The target was a TonB C-terminal domain-containing protein from Flavobacteriaceae.

Target sequence: MNKIILLYFMLLTTIAFAQDIEEINSELPRTEENVDIPFAVVENPPIYEGCQELNGNIAKKNCFSKLIAKHVSKKFNINISDSLGLPSGRIKINTMFKVNKKGEIADVRARAPHPKLEEEAIRVIQLIPKMYAPAMHRGRPVATNYSFPIVFNVVGTMTPTDTIANKKPIIKKEK

Starting minibinder sequence: QYPFDKSYAENYANSFVLYLAKGKLPEDEVIDAFELFTPEEKKYIIKVFKENGYDPDFLEEYL

Backbone model:
């Protein structure tokens, strides 16, 4: 009894102390070594398998975004949207993931109007294979974060053509 | 869906504030990621940006 109460108080103190530590850390000088580097600004992007022979970082970034889009379009089961009671109109799923220093997908999160859409987005992103190479910045492997929306339409009165045309994911453009 | 995750929100804020302050990061990239967060996380992210001398006024309509 007393040890459980003491552990509870220590847990609360730890949470408060952790918040204070995070504020102190947010006041420390930020360097490129201390942060994940956004995909838009990373010196050398992660290299998606199949993009390695392209010349230049712009081409590799575009290839990465294109192959992410292709992966999502192929793997995302849009048919789950039919059973969720969603209002008709445009549905947007915000996503973010990390490509770590080993080129692996990590820290996946999604936000959608329905938790089953979030789960499906997360499942699909977690299926992205390990990169051919991680992102590089100032001569070293770095973690990078990447965000993109998945967008499709829910149709109030469905036809086979409208359903197919309106359910495709839309890729965030890097340009 | 998500509980308040201070560490996740802070990692985002730390990643982006460095490059926003340098003028190297497009605002629409920041907005796309920002919309991912819960209202409590968004308020925390704004707080961290301001504590580091960057006022992200373009994010206020996305709270």
């Amino acid at each position: 009894m007393n040890k459980i109460i003491l552990l509870y108080f220590m847990l609360l103190t730890t949470i408060a102390f952790a918040q204070d530590i995070e504020e102190i850390n947010s006041e420390l000088p930020r360097t490129e070594e201390n942060v994940d580097i956004p995909f838009a600004v990373v010196e050398n992007p992660p290299i998606y398998e199949g993009c390695q022979e392209l010349n230049g970082n712009i081409a590799k970034k575009n290839c990465f975004s294109k192959l992410i889009a292709k992966h999502v379009s192929k793997k995302f089961n849009i048919n789950i949207s039919d059973s969720l009671g969603l209002p008709s109109g445009r549905i947007k799923i915000n996503t973010m993931f990390k490509v770590n220093k080993k080129g692996e997908i990590a820290d996946v999160r999604a936000r959608a109007p329905h938790p089953k859409l979030e789960e499906e987005a997360i499942r699909v992103i977690q299926l992205i294979p390990k990169m051919y190479a991680p992102a590089m910045h100032r001569g070293r492997p770095v973690a990078t974060n990447y965000s993109f929306p998945i967008v499709f339409n829910v149709v109030g009165t469905m036809t086979p053509t409208d359903t197919i045309a309106n359910k495709k994911p839309i890729i965030k453009k890097e340009k | 869906q998500y509980p308040f995750d201070k560490s996740y929100a802070e990692n985002y804020a730390n990643s982006f504030v460095l490059y926003l302050a340098k003028g190297k990061l497009p605002e629409d990239e920041v907005i796309d990621a920002f919309e991912l967060f819960t209202p409590e996380e968004k308020k925390y992210i704004i707080k961290v940006f301001k504590e580091n001398g960057y006022d992200p006024d373009f994010l206020e309509e996305y709270l």

All structures and outcomes described here were computed predictions, and binding was never measured.

## Trial 1

The first changes to the binder were Q1R, E10D and F16V. Q1 had only grazed target E118, while in helix 1, E10 had no steady partner and F16 rested on target P38. The modelled interface improved, and this variant became the running best.

R1 formed a salt bridge with target E118, despite lying near the target's positive R111. D10 paired with target R30, and V16 hardly reached P38. Elsewhere, binder E29 gained a salt bridge to target K173. The new charge pairs probably outweighed the lost packing, though no change was tested alone.

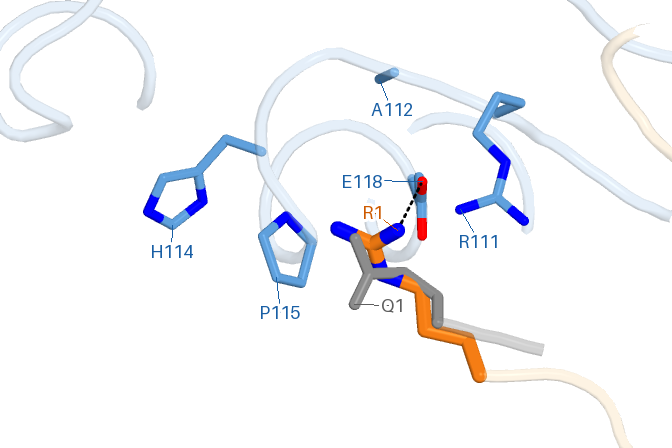
Q1R beside target R111, P115 and E118, with the old side chain gray, the new one orange and target residues blue. Each close-up shows one of several predicted models, with close polar atoms joined by dashes; the description keeps to bonds found in a majority of the models.

## Trial 2

N11Y, K24S and E41Y came next. N11 had hydrogen-bonded to target D36, loop residue K24 had brushed target V41, and E41 in helix 3 had paired with target R109. The combination was predicted to be strongly deleterious.

No reliable binding pose emerged. Putting bulky rings in place of two well-matched polar partners may have been the cause.

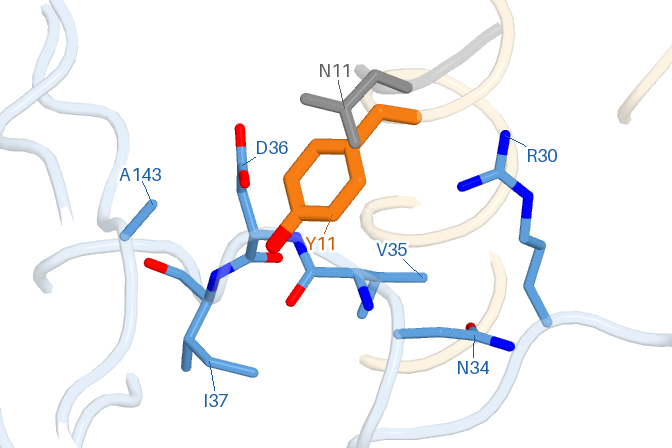
N11Y, overlaid on the earlier pose, near target R30, V35 and D36.

## Trial 3

P3D altered a loop residue with no steady contact. Y19Q replaced a helix 1 ring that lay against target E32, I37, P38 and V41 and hydrogen-bonded to E32. Together they were expected to hurt badly.

The binder could not be placed with confidence. Glutamine probably could not cover the largely nonpolar patch as tyrosine had, although losing the proline may also have mattered.

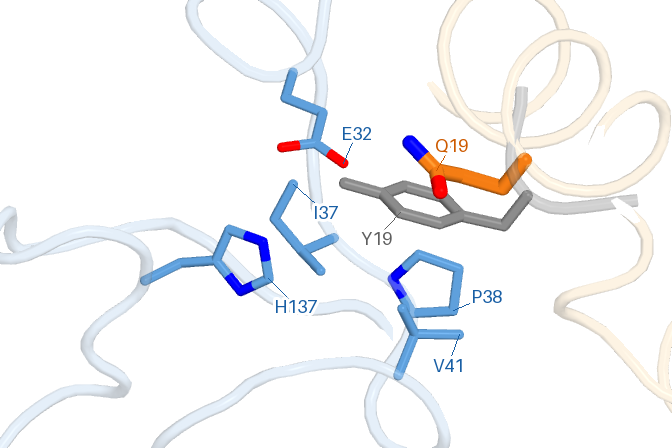
Y19Q, overlaid on the earlier pose, with target E32, I37, P38 and V41.

## Trial 4

Y8D and K22E added two acids to helix 1. Y8 had leaned on target M96 and R109, and K22 had paired with target E32 while sitting near target R138. The pair was predicted to destabilize the complex severely.

The pose became uncertain. Aspartate offered little packing surface, and glutamate may have repelled target E32.

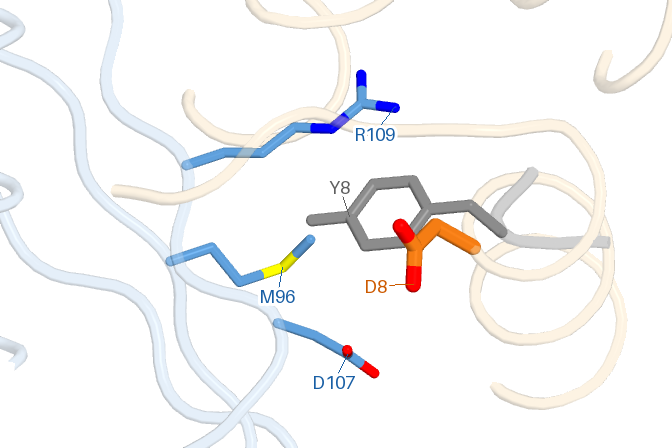
Y8D, superimposed on the earlier pose, with target M96, D107 and R109.

## Trial 5

This trial introduced aromatic residues through P3W, D10W and A33Y. P3 had no lasting contact, D10 had held the salt bridge to target R30, and A33 in helix 2 had just reached target S147. The modelled interface deteriorated sharply.

With no dependable pose, new contacts could not be read. Loss of the charge pair and crowding by the large rings were both plausible causes.

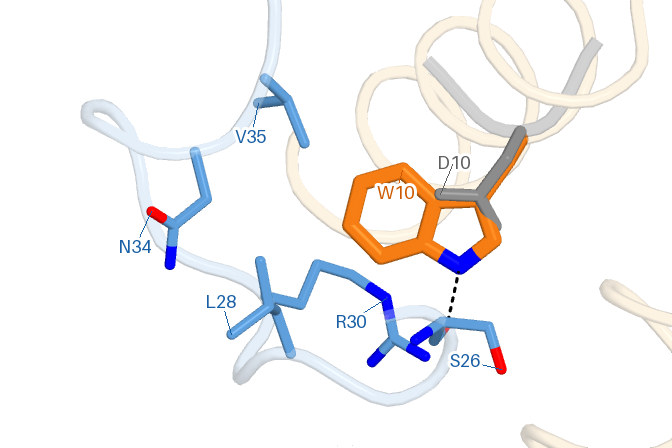
D10W near target L28, R30 and V35.

## Trial 6

D10E, Y12I and K22D all fell in helix 1, where D10 had paired with target R30, Y12 had covered target M96, and K22 had paired with target E32. This set was expected to hurt greatly.

The binder's position was left unresolved. Since the starting design had accommodated E10, the likelier causes were the missing ring over target M96 or the acid placed beside target E32.

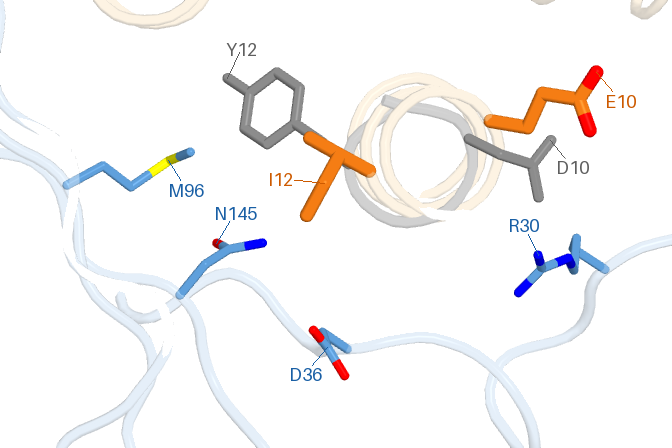
Y12I and D10E, overlaid on the earlier pose, with target R30, D36, M96 and N145.

## Trial 7

S15G, D28A and L36K were tried together. S15 in helix 1 had hydrogen-bonded to target N145 and the backbone of target D36. In helix 2, D28 had no steady partner, whereas L36 had nestled against the target's strand residues N94, T95, M96, R109 and A110. The changes were predicted to be highly deleterious.

No convincing pose was found. Burying a lysine beside target R109 was probably costly, and glycine both removed a hydroxyl and may have loosened helix 1.

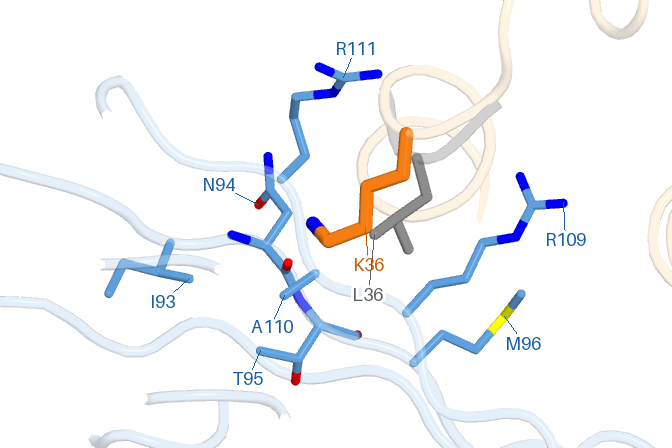
L36K, superimposed on the earlier pose, among target N94, M96, R109 and A110.

## Trial 8

The changes were Y2H, L25F and E41D. Y2 had lain against target R109 and hydrogen-bonded to the backbone of target A110. Loop residue L25 had covered target P38 and V41, and E41 had paired with R109. The modelled interface deteriorated markedly.

The pose was too uncertain to interpret. The shorter acid may have fallen short of target R109, or phenylalanine may have fitted the leucine's site poorly.

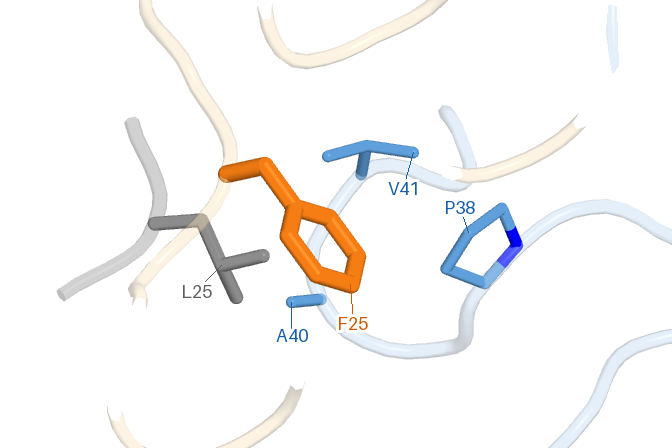
L25F beside target P38, A40 and V41.

## Trial 9

R1Q and Y2K moved a positive charge one place along the binder's N-terminal loop. R1 had paired with target E118, and Y2 had contacted target R109 and A110. The exchange was predicted to be about neutral, and it was not carried forward.

Q1 made no steady contact, but K2 took over the salt bridge to target E118 and kept a hydrogen bond to the A110 backbone. This suggested that either position could supply the charge.

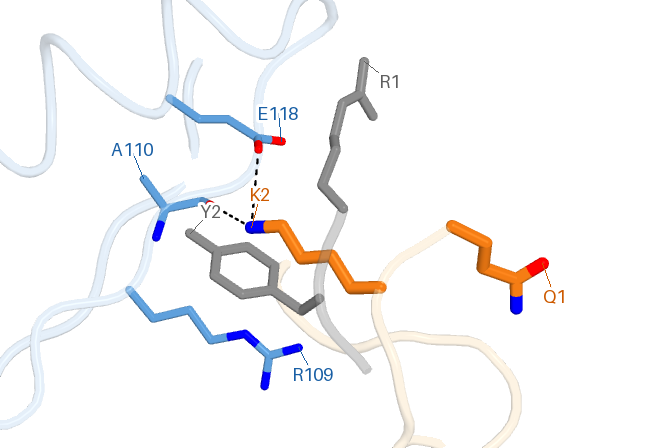
Y2K and R1Q, with the old binder overlaid on the new pose, near target R109, A110 and E118.

## Trial 10

S15A and L25A trimmed two side chains. S15 had made hydrogen bonds to target D36 and N145, and L25 had rested on target P38 and V41. The changes were predicted to destabilize the complex greatly.

The binder no longer had a well-defined placement. As neither change added bulk or charge, the lost hydroxyl, the lost nonpolar contact or both were probably responsible.

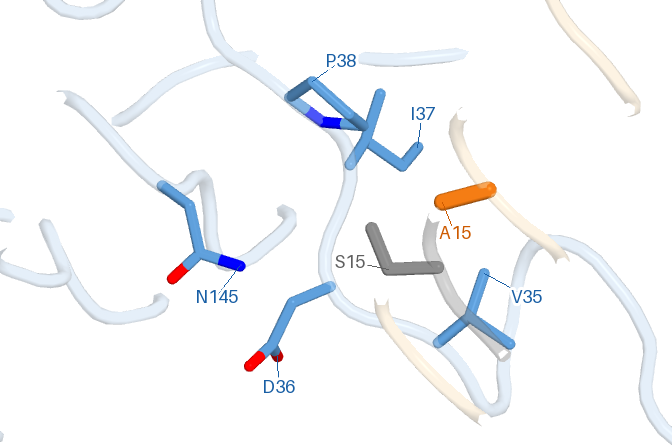
S15A near target D36, P38 and N145.

## Trial 11

R1D, S15K and Y19V followed. R1 had paired with target E118, S15 had bonded to target D36 and N145, and Y19 had spanned the patch around target P38. They were expected to hurt severely.

No trustworthy pose resulted, and each change offered a possible reason: an acid facing target E118, a long lysine in a serine's space, and a valine too short to replace a ring.

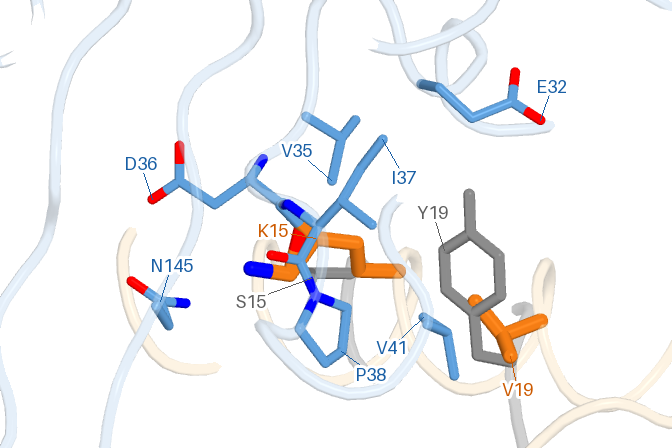
S15K and Y19V with target E32, D36, P38, V41 and N145.

## Trial 12

Y8L, D10E and Y12I reshaped helix 1. Both tyrosines had touched target M96, Y8 had also met target R109, and D10 had paired with target R30. The combination was predicted to be very deleterious.

Again the binder could not be positioned reliably. Nonpolar character alone may have been insufficient near target M96, where flat rings had offered a broader surface, but D10E could also have contributed.

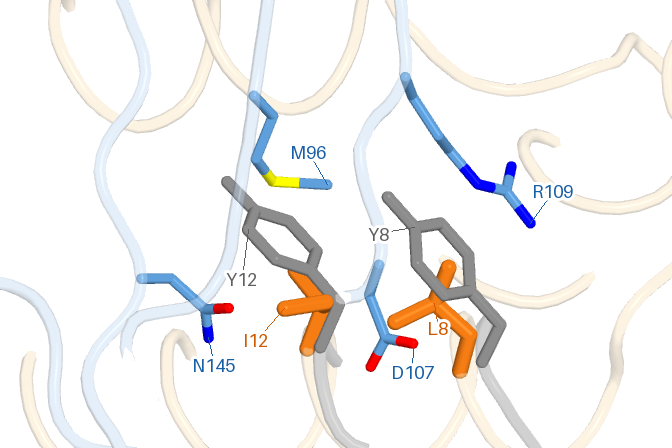
Y8L and Y12I near target M96, D107, R109 and N145.

## Trial 13

K22R replaced the lysine paired with target E32, and A33I enlarged a helix 2 residue that had skimmed target S147. The modelled interface deteriorated substantially.

R22 kept the salt bridge, and I33 settled against target M96 and S147. However, binder Y12 lost its contact with M96, binder L36 stopped packing against target R109, and binder E29 parted from target K173. Isoleucine may have displaced better contacts, though its effect could not be separated from the arginine's.

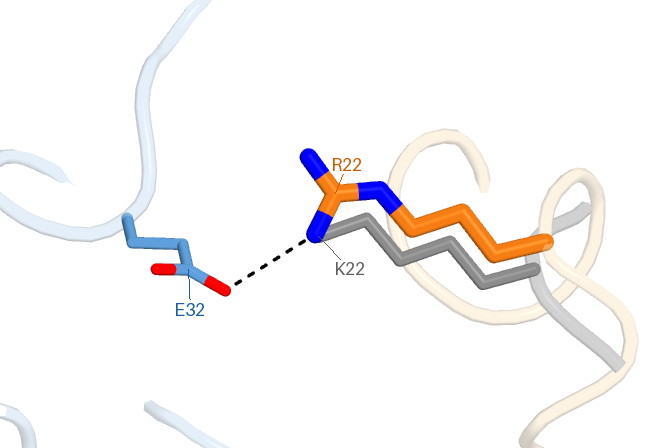
K22R beside target E32.

## Trial 14

L36M and F37W changed the end of helix 2 and the loop after it. L36 had sat on the target's strands around M96 and R109, and F37 had also touched M96. The pair was expected to hurt, though less than the changes in trial 13.

M36 kept the leucine's contacts and added target R111, while W37 reached target R109 as well as M96. These broader contacts did not explain the decline.

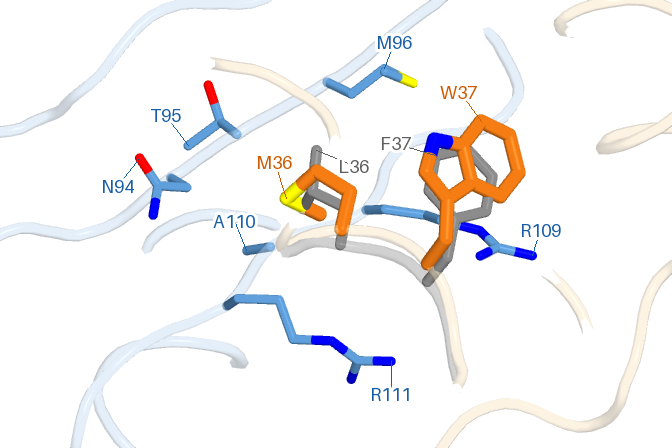
L36M and F37W against target N94, M96, R109 and R111.

## Trial 15

Y8F removed the hydroxyl from the ring lying on target M96 and R109. K22A removed the lysine that paired with target E32 near target R138. The changes were predicted to be beneficial, and the variant became the running best.

F8 stayed against target R109 but left M96, A22 made no steady contact, and binder S15 gained packing against target D36. A ring apparently sufficed at position 8, and the lysine's salt bridge may have been offset by repulsion from target R138. Neither change could be credited alone.

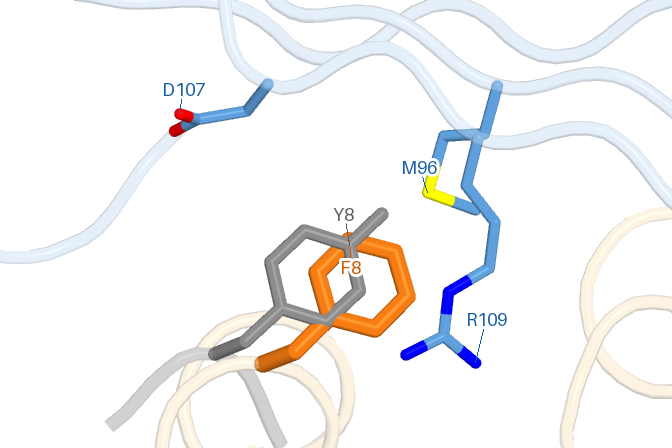
Y8F with target M96, D107 and R109.

## Trial 16

D10E, L25F and L36F each enlarged a side chain. D10 had paired with target R30, L25 had covered target P38 and V41, and L36 had occupied the site around target M96. They were predicted to destabilize the complex strongly.

E10 lost the salt bridge, F25 kept the leucine's partners, and F36 additionally reached target R111. Binder R1 lost its packing against target P115 and E118, and binder Y2 lost its hydrogen bond to target A110. The extra bulk may have shifted the binder enough to disturb its N-terminal loop.

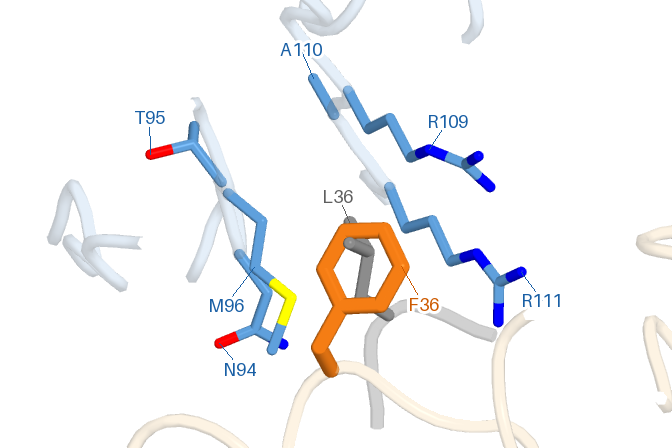
L36F among target N94, M96, R109 and R111.

## What the predictions favored

The best design overall came from trial 15 and carried Q1R, Y8F, E10D, F16V and K22A. Its interface was modelled with confidence and was predicted to be far better than the starting one.

Final sequence: RYPFDKSFADNYANSVVLYLAAGKLPEDEVIDAFELFTPEEKKYIIKVFKENGYDPDFLEEYL

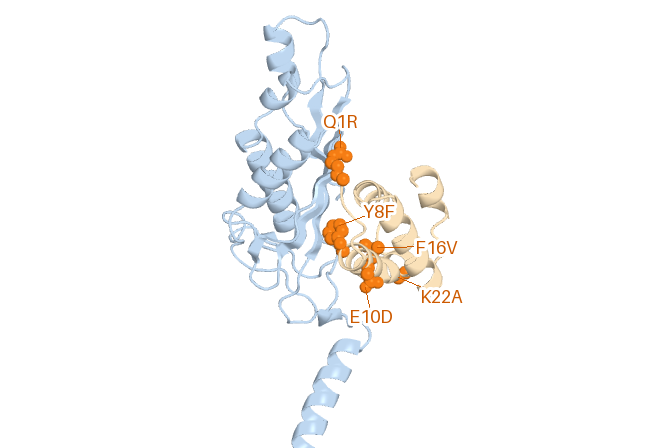
The final complex, with the target pale blue, the binder pale orange and side chains that differ from the start as orange spheres.

Because changes always came in groups, preferences at single positions remained inferences. The predictions favored covering two largely nonpolar patches. Around target M96 and R109, this meant leucine at binder position 36 and aromatic rings at 8, 12 and 37. Around target P38 and V41, it meant tyrosine at binder position 19 and leucine at 25. Small polar side chains, binder N11 and S15, supplied hydrogen bonds to target D36 and N145, respectively.

They also favored complementary charges: a basic residue at binder position 1 or 2 for target E118, aspartate at 10 for target R30, and glutamates at 29, 35 and 41 for target K173, K92 and R109. A ring at binder position 16 and a charge at 22 appeared dispensable.

The predictions disfavored designs that removed the binder's rings at 8, 12 or 19, replaced S15, L25 or L36, put an acid at 22, or enlarged A33. Larger side chains that touched more of the target did not reliably improve the modelled interface.